# Designing a minibinder against RecX

The target is regulatory protein RecX from a Bacillota bacterium.

Target sequence: MSDCQLKKAREIAYRMLAGKARTEKQVRDRLQQKGIAPEAAEAVIRELLELGYVDDRKFAREYIAWRLEGKPLGPCRMRAALLAAGVERKVADEELAAVFTSGVEDEQADRCLSRLLTGKGRDGRKLLKSLLNRGFSMPAAKRALSRLGIAWQDGDE

Starting binder sequence: DILEELIAFILDNLDDFEDDEEFVYEDDGYEFFIEIEKDDDDDDYYVTVYAMLPDDDDDESVEYIYVYFDIRFDGDNYVVDYTISEIEVQ

All structures and outcomes here are computed rather than measured, so real binding may differ.

## The third and fourth strands

Problem: The first trial makes the mutation I65Q in the binder's fourth strand. What follows when a hydrophobic side chain becomes polar here?

Solution: The variant scores below the starting design, which remains the parent sequence. I65 has no steady contact with the target, and the Q65 variant cannot be placed reliably, so contacts do not explain the result. Isoleucine favors β-strands and may help the binder hold its own fold.

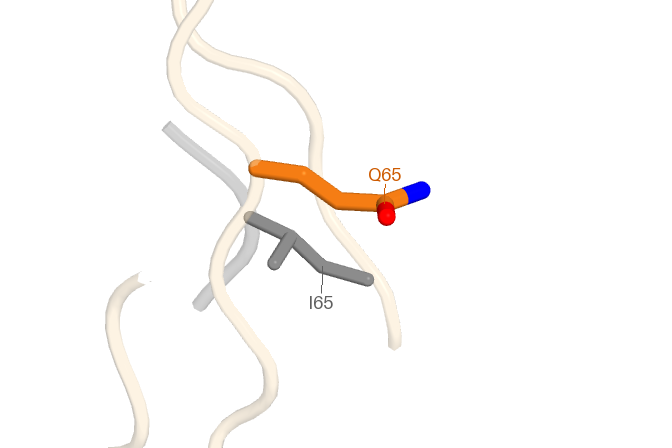
I65Q is shown with the old side chain in gray and the new one in orange; target residues, blue in close-ups, are too distant to appear here. Each close-up shows one of several predicted models, with close polar atoms joined by dashes; the discussion ignores those that don't recur across predictions.

Problem: How does Y46L, in the binder's third strand, affect the complex?

Solution: It is predicted to destabilize the complex greatly and is discarded. Y46 rests against the target's R30 and Q33 and hydrogen-bonds to its K34, whereas the leucine variant has no dependable binding arrangement. Leucine is shorter and lacks both ring and hydroxyl, so it probably suits these long polar side chains less well.

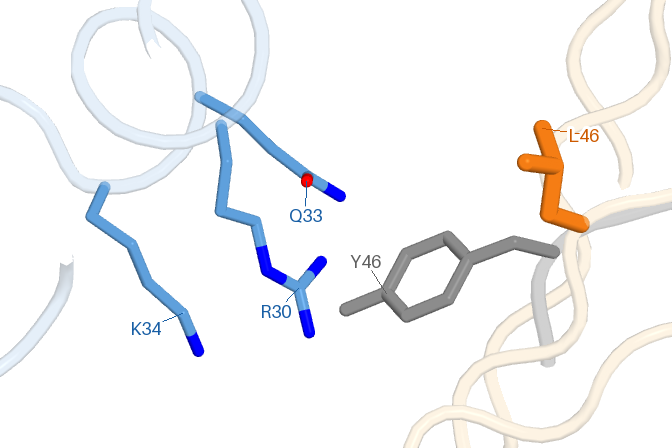
Y46L is shown beside target residues R30, Q33 and K34.

## The acidic loop and the second strand

Problem: D41F puts an aromatic ring in the aspartate-rich loop between the binder's second and third strands. How does it fare?

Solution: The variant is predicted to bind much more weakly than the parent sequence. D41 lies against the target's R15 and forms a salt bridge with it; with F41, the binder's placement becomes uncertain. A bulky, nonpolar ring may be a poor fit for this polar loop.

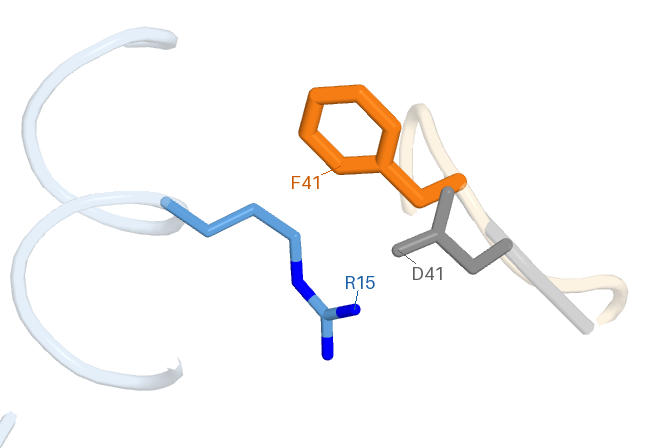
D41F is shown with the target's R15.

Problem: What happens with D41E, which keeps the charge and lengthens the side chain by one carbon?

Solution: This variant is inferior by the score, and the parent sequence stands. The model gives no trustworthy pose, so it is unclear whether glutamate keeps the salt bridge to the target's R15. Negative charge alone seems insufficient, which suggests that side-chain length matters here.

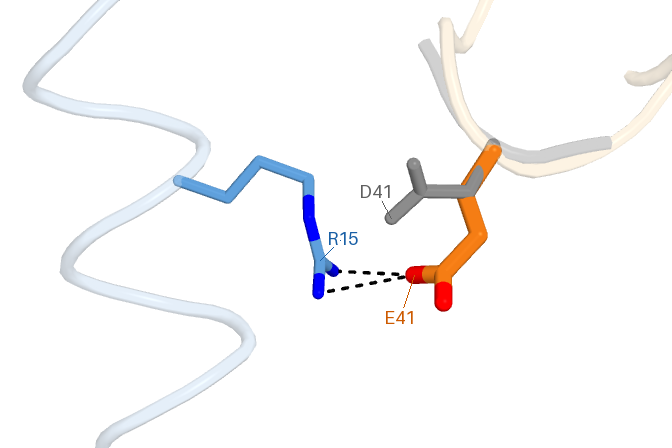
D41E is shown next to the target's R15.

Problem: E31V places a strand-favoring valine in the binder's second strand. What is the result?

Solution: By the model, the variant is far less likely to bind, and it is dropped. E31 makes salt bridges with the target's K120 and R134, while the valine variant finds no convincing position on the target. A short hydrocarbon side chain presumably cannot replace a carboxylate that reaches into this basic patch.

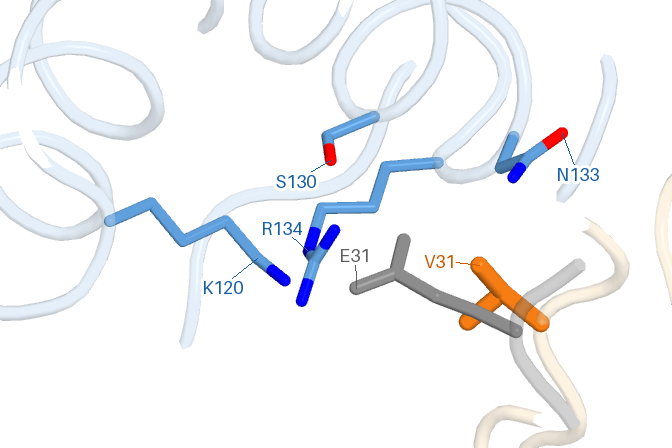
E31V, laid onto the parent's pose, is shown with target residues K120, S130, N133 and R134.

Problem: Further along that strand, E35Q exchanges an acid for its amide. Does the prediction change?

Solution: It does, with the variant scoring far below the parent sequence. E35 forms a salt bridge with the target's R67, and the Q35 complex is too uncertain to read. Because glutamine is nearly the same size as glutamate, the lost charge is the likeliest cause.

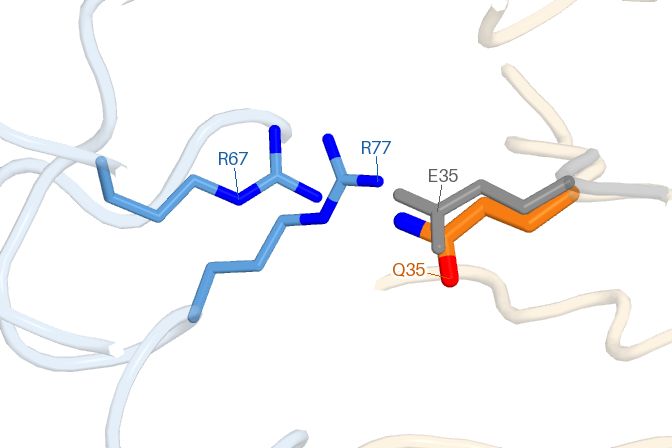
E35Q, overlaid on the parent's pose, is shown with target residues R67 and R77.

Problem: Back in the binder's loop, what does trimming the side chain with D41A do?

Solution: Much weaker binding is predicted, and the mutation is not kept. Alanine cannot reproduce aspartate's salt bridge to the target's R15, and no reliable complex emerges. It also lacks the short polar group with which aspartate often steadies a turn, so the loop's shape may suffer.

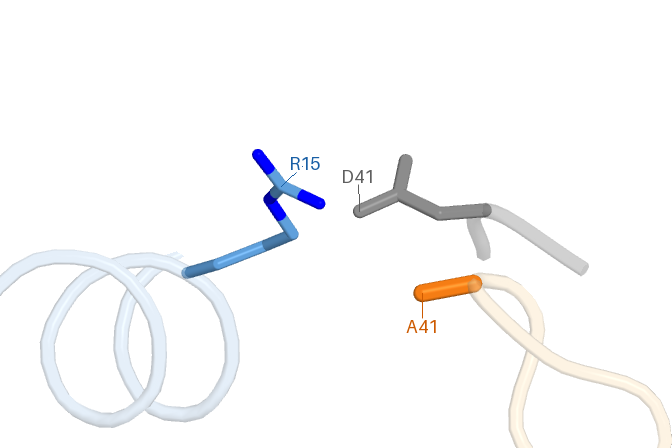
D41A is shown alongside the target's R15.

Problem: How does the neighboring mutation D42I compare with the parent sequence?

Solution: It is far inferior by the score, so the starting design is still the parent sequence. D42 joins the binder's D39 and D44 in forming salt bridges to the target's K34. The isoleucine variant cannot be positioned with confidence, but a branched hydrophobic residue plausibly disrupts this acidic cluster or the loop that carries it.

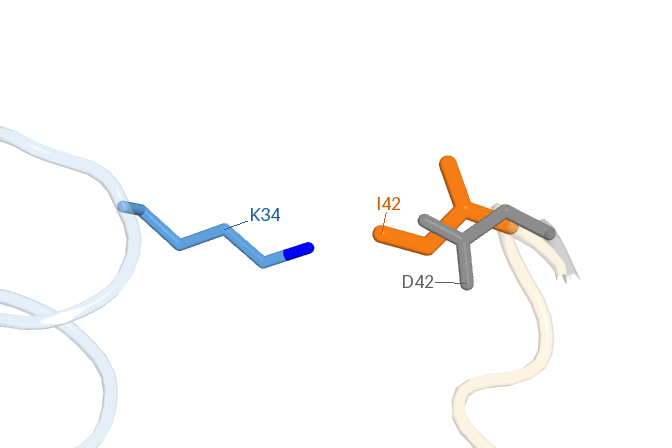
D42I is shown with the target's K34.

## The sheet face and its flanking loops

Problem: Y50F removes a hydroxyl from the binder's third strand. What is the effect?

Solution: The mutation is predicted to stabilize the complex, and this variant becomes the parent sequence. Y50 sits against the target's A81 and A84, whereas F50 leans on its R77. The binder's Y66 gains packing against target A80 and A81 and a hydrogen bond to the A81 backbone. Meanwhile, binder Y64 loses contact with target R77, and binder D70 with target Q33. The hydroxyl may have been awkward beside this alanine-rich helix, with its removal letting the sheet settle differently.

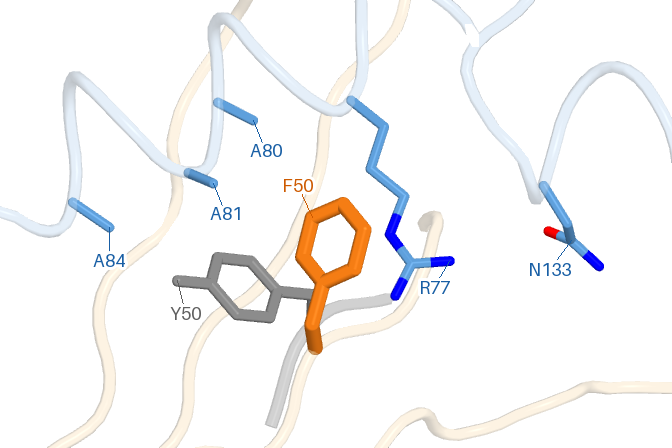
Y50F is shown among target residues R77, A80, A81, A84 and N133.

Problem: With Y50F carried forward, how does the binder respond to D41N?

Solution: The variant scores about level with the parent sequence, which keeps D41. Asparagine makes no lasting target contact, so the salt bridge and packing with the target's R15 disappear at little apparent cost. Taken with the phenylalanine, glutamate and alanine trials, this suggests that a short, polar, aspartate-like shape matters more than charge. Those trials lacked Y50F, however, so the comparison is imperfect.

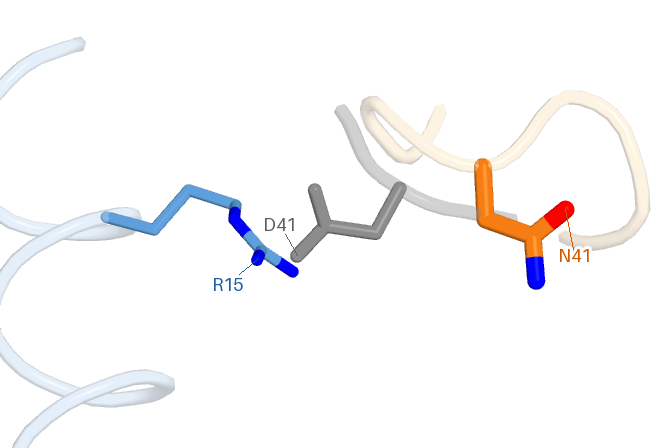
D41N is shown near the target's R15.

Problem: What comes of placing asparagine in the binder's second strand, as E31N?

Solution: The complex is predicted to be strongly destabilized, and E31 stays. In the current parent sequence, E31 forms a salt bridge with the target's R134; with N31, the model settles on no clear arrangement. Since neither valine nor polar asparagine substitutes, the position probably needs glutamate's charge, its reach, or both.

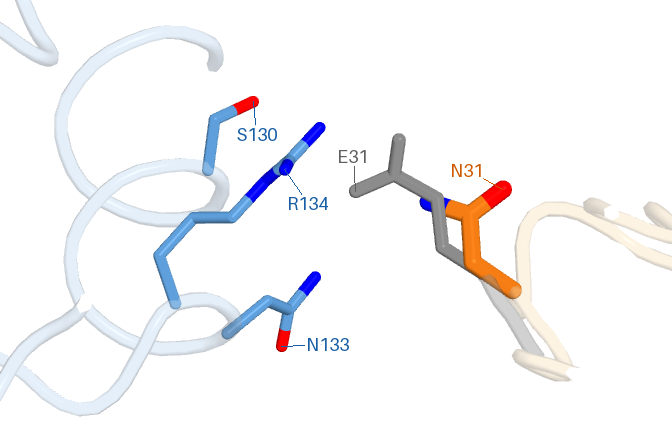
E31N is shown with target residues S130, N133 and R134.

Problem: F50G removes the side chain at binder position 50 altogether. How does the variant compare?

Solution: It is about as likely to bind as the parent sequence, by the model, and F50 is retained. A backbone hydrogen bond to the target's R77 replaces the ring's packing there. Binder E31, V62 and Y64 gain contacts with target S130, C76 and R77, respectively, while binder E22, Y64 and Y66 lose interactions with target R77, L132 and A81. These shifts may offset one another. The benefit of Y50F thus seems to come more from removing the hydroxyl than from any need for a ring.

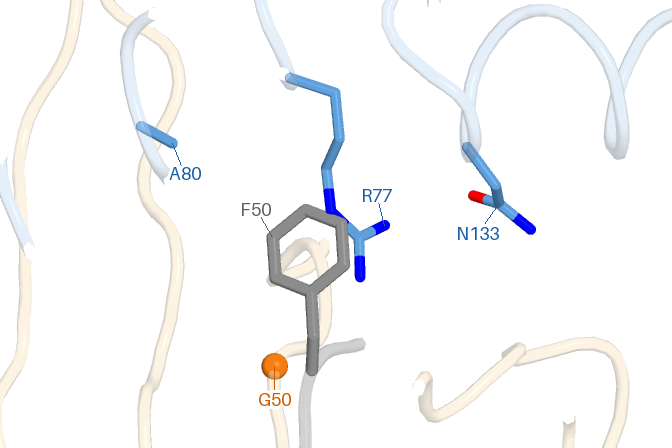
F50G is shown with target residues R77, A80 and N133.

Problem: E22Q neutralizes a residue in the loop before the binder's first strand. What does the model predict?

Solution: It predicts weaker binding, so the parent sequence is unchanged. E22 forms a salt bridge with the target's R77, but Q22 only grazes that residue and the target's R67. Binder Y66 also loses its hydrogen bond to the backbone of target A81. Charge pairing probably helps here, although F50G loses the same bridge without a net penalty, perhaps because it gains other contacts.

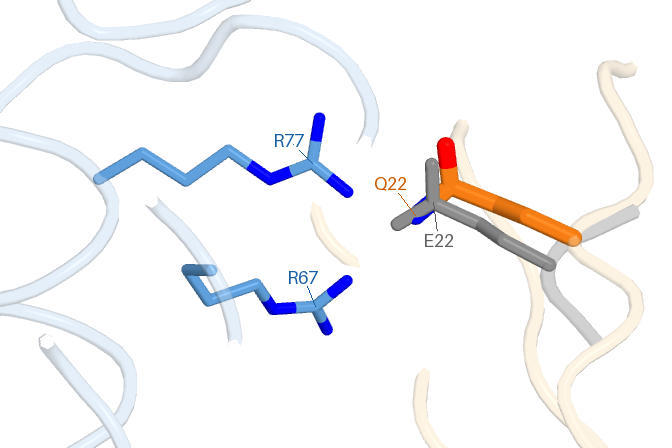
E22Q is shown with target residues R67 and R77.

## The surface facing the target's L132 to R134

Problem: F33Y adds a hydroxyl to a ring in the binder's second strand. Where does it rank?

Solution: The variant scores below the parent sequence and is set aside. F33 lies against the target's R77 and R134; Y33 keeps both contacts and also touches the target's N133. The contacts do not account for the decline, though partly burying a hydroxyl without a good partner could carry a cost.

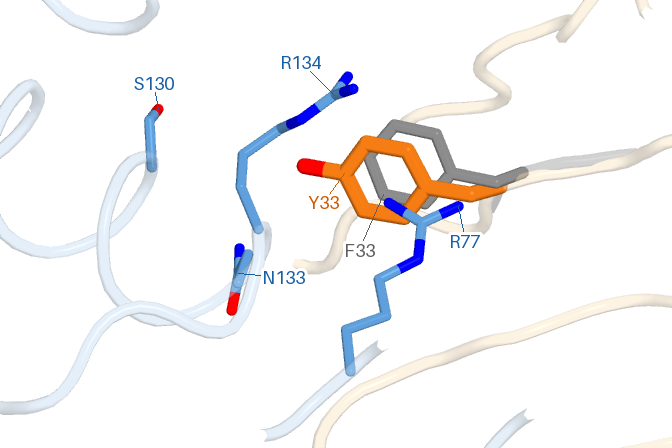
F33Y is shown among target residues R77, S130, N133 and R134.

Problem: M52L exchanges one hydrophobic residue for another in the binder's third strand. What is the outcome?

Solution: The variant is predicted to bind much more tightly and becomes the parent sequence. L52 nestles against the target's L132 and N133, just as M52 does. Elsewhere, binder E26 gains a salt bridge to target K120, binder E31 a hydrogen bond to target S130, and binder F33 packing against target N133. The binder's Y64 and Y66 lose their hydrogen bonds to the backbone of target L132 and A81, respectively, and Y66 no longer touches target A80. With the partners of position 52 unchanged, the gain may reflect a better fit of the branched, less flexible leucine, which could help seat the neighboring strands.

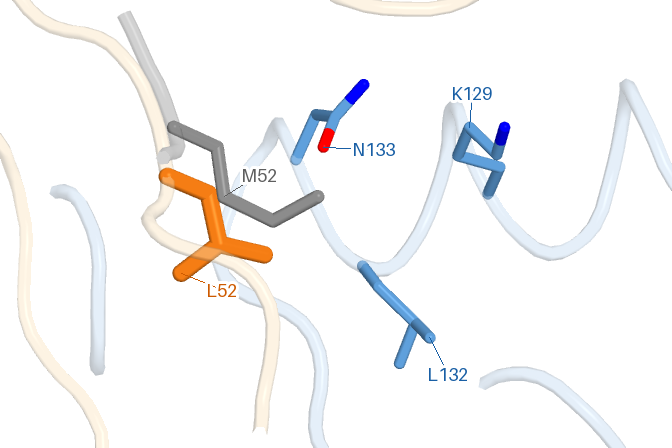
M52L is shown with target residues K129, L132 and N133.

## The whole interface

The best design carries Y50F and M52L. It scores far above the starting design, and its interface is predicted with confidence.

Final binder sequence: DILEELIAFILDNLDDFEDDEEFVYEDDGYEFFIEIEKDDDDDDYYVTVFALLPDDDDDESVEYIYVYFDIRFDGDNYVVDYTISEIEVQ

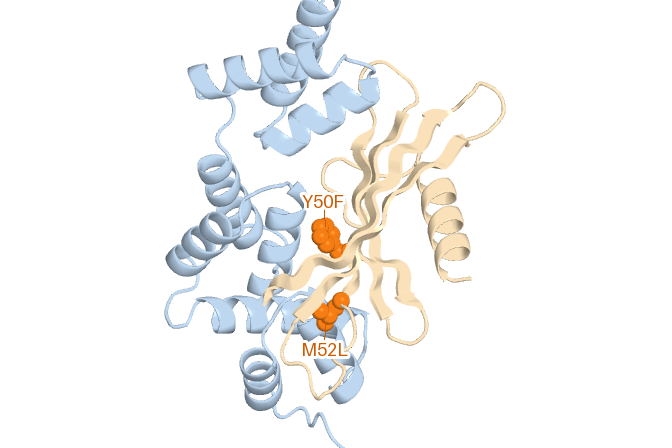
The final complex is shown with the target in pale blue, the binder in pale orange, and the side chains changed by Y50F and M52L as orange spheres.

The predictions favor a binder that meets RecX's basic residues with acidic ones. The clearest cases are binder E31 facing target K120 and R134, binder E35 facing target R67, and binder D42 facing target K34, with a smaller contribution from binder E22 near target R77. Binder position 41 appears to need a short polar side chain, either aspartate or asparagine.

On the binder's sheet, the model favors leucine at 52 against target L132 and N133, phenylalanine at 33 against target N133 and R134, and tyrosine at 46 against target R30. Phenylalanine at 50 covers target R77, A80, A81 and A84 in the final complex, although glycine does about as well when tried before M52L.

The predictions argue against neutral replacements for the binder's acids at 22, 31, 35 and 42, against tyrosine at 33 or 50, and against leucine at 46. They also disfavor a longer or nonpolar side chain at 41, and glutamine in place of I65, even though that isoleucine has no steady contact with the target.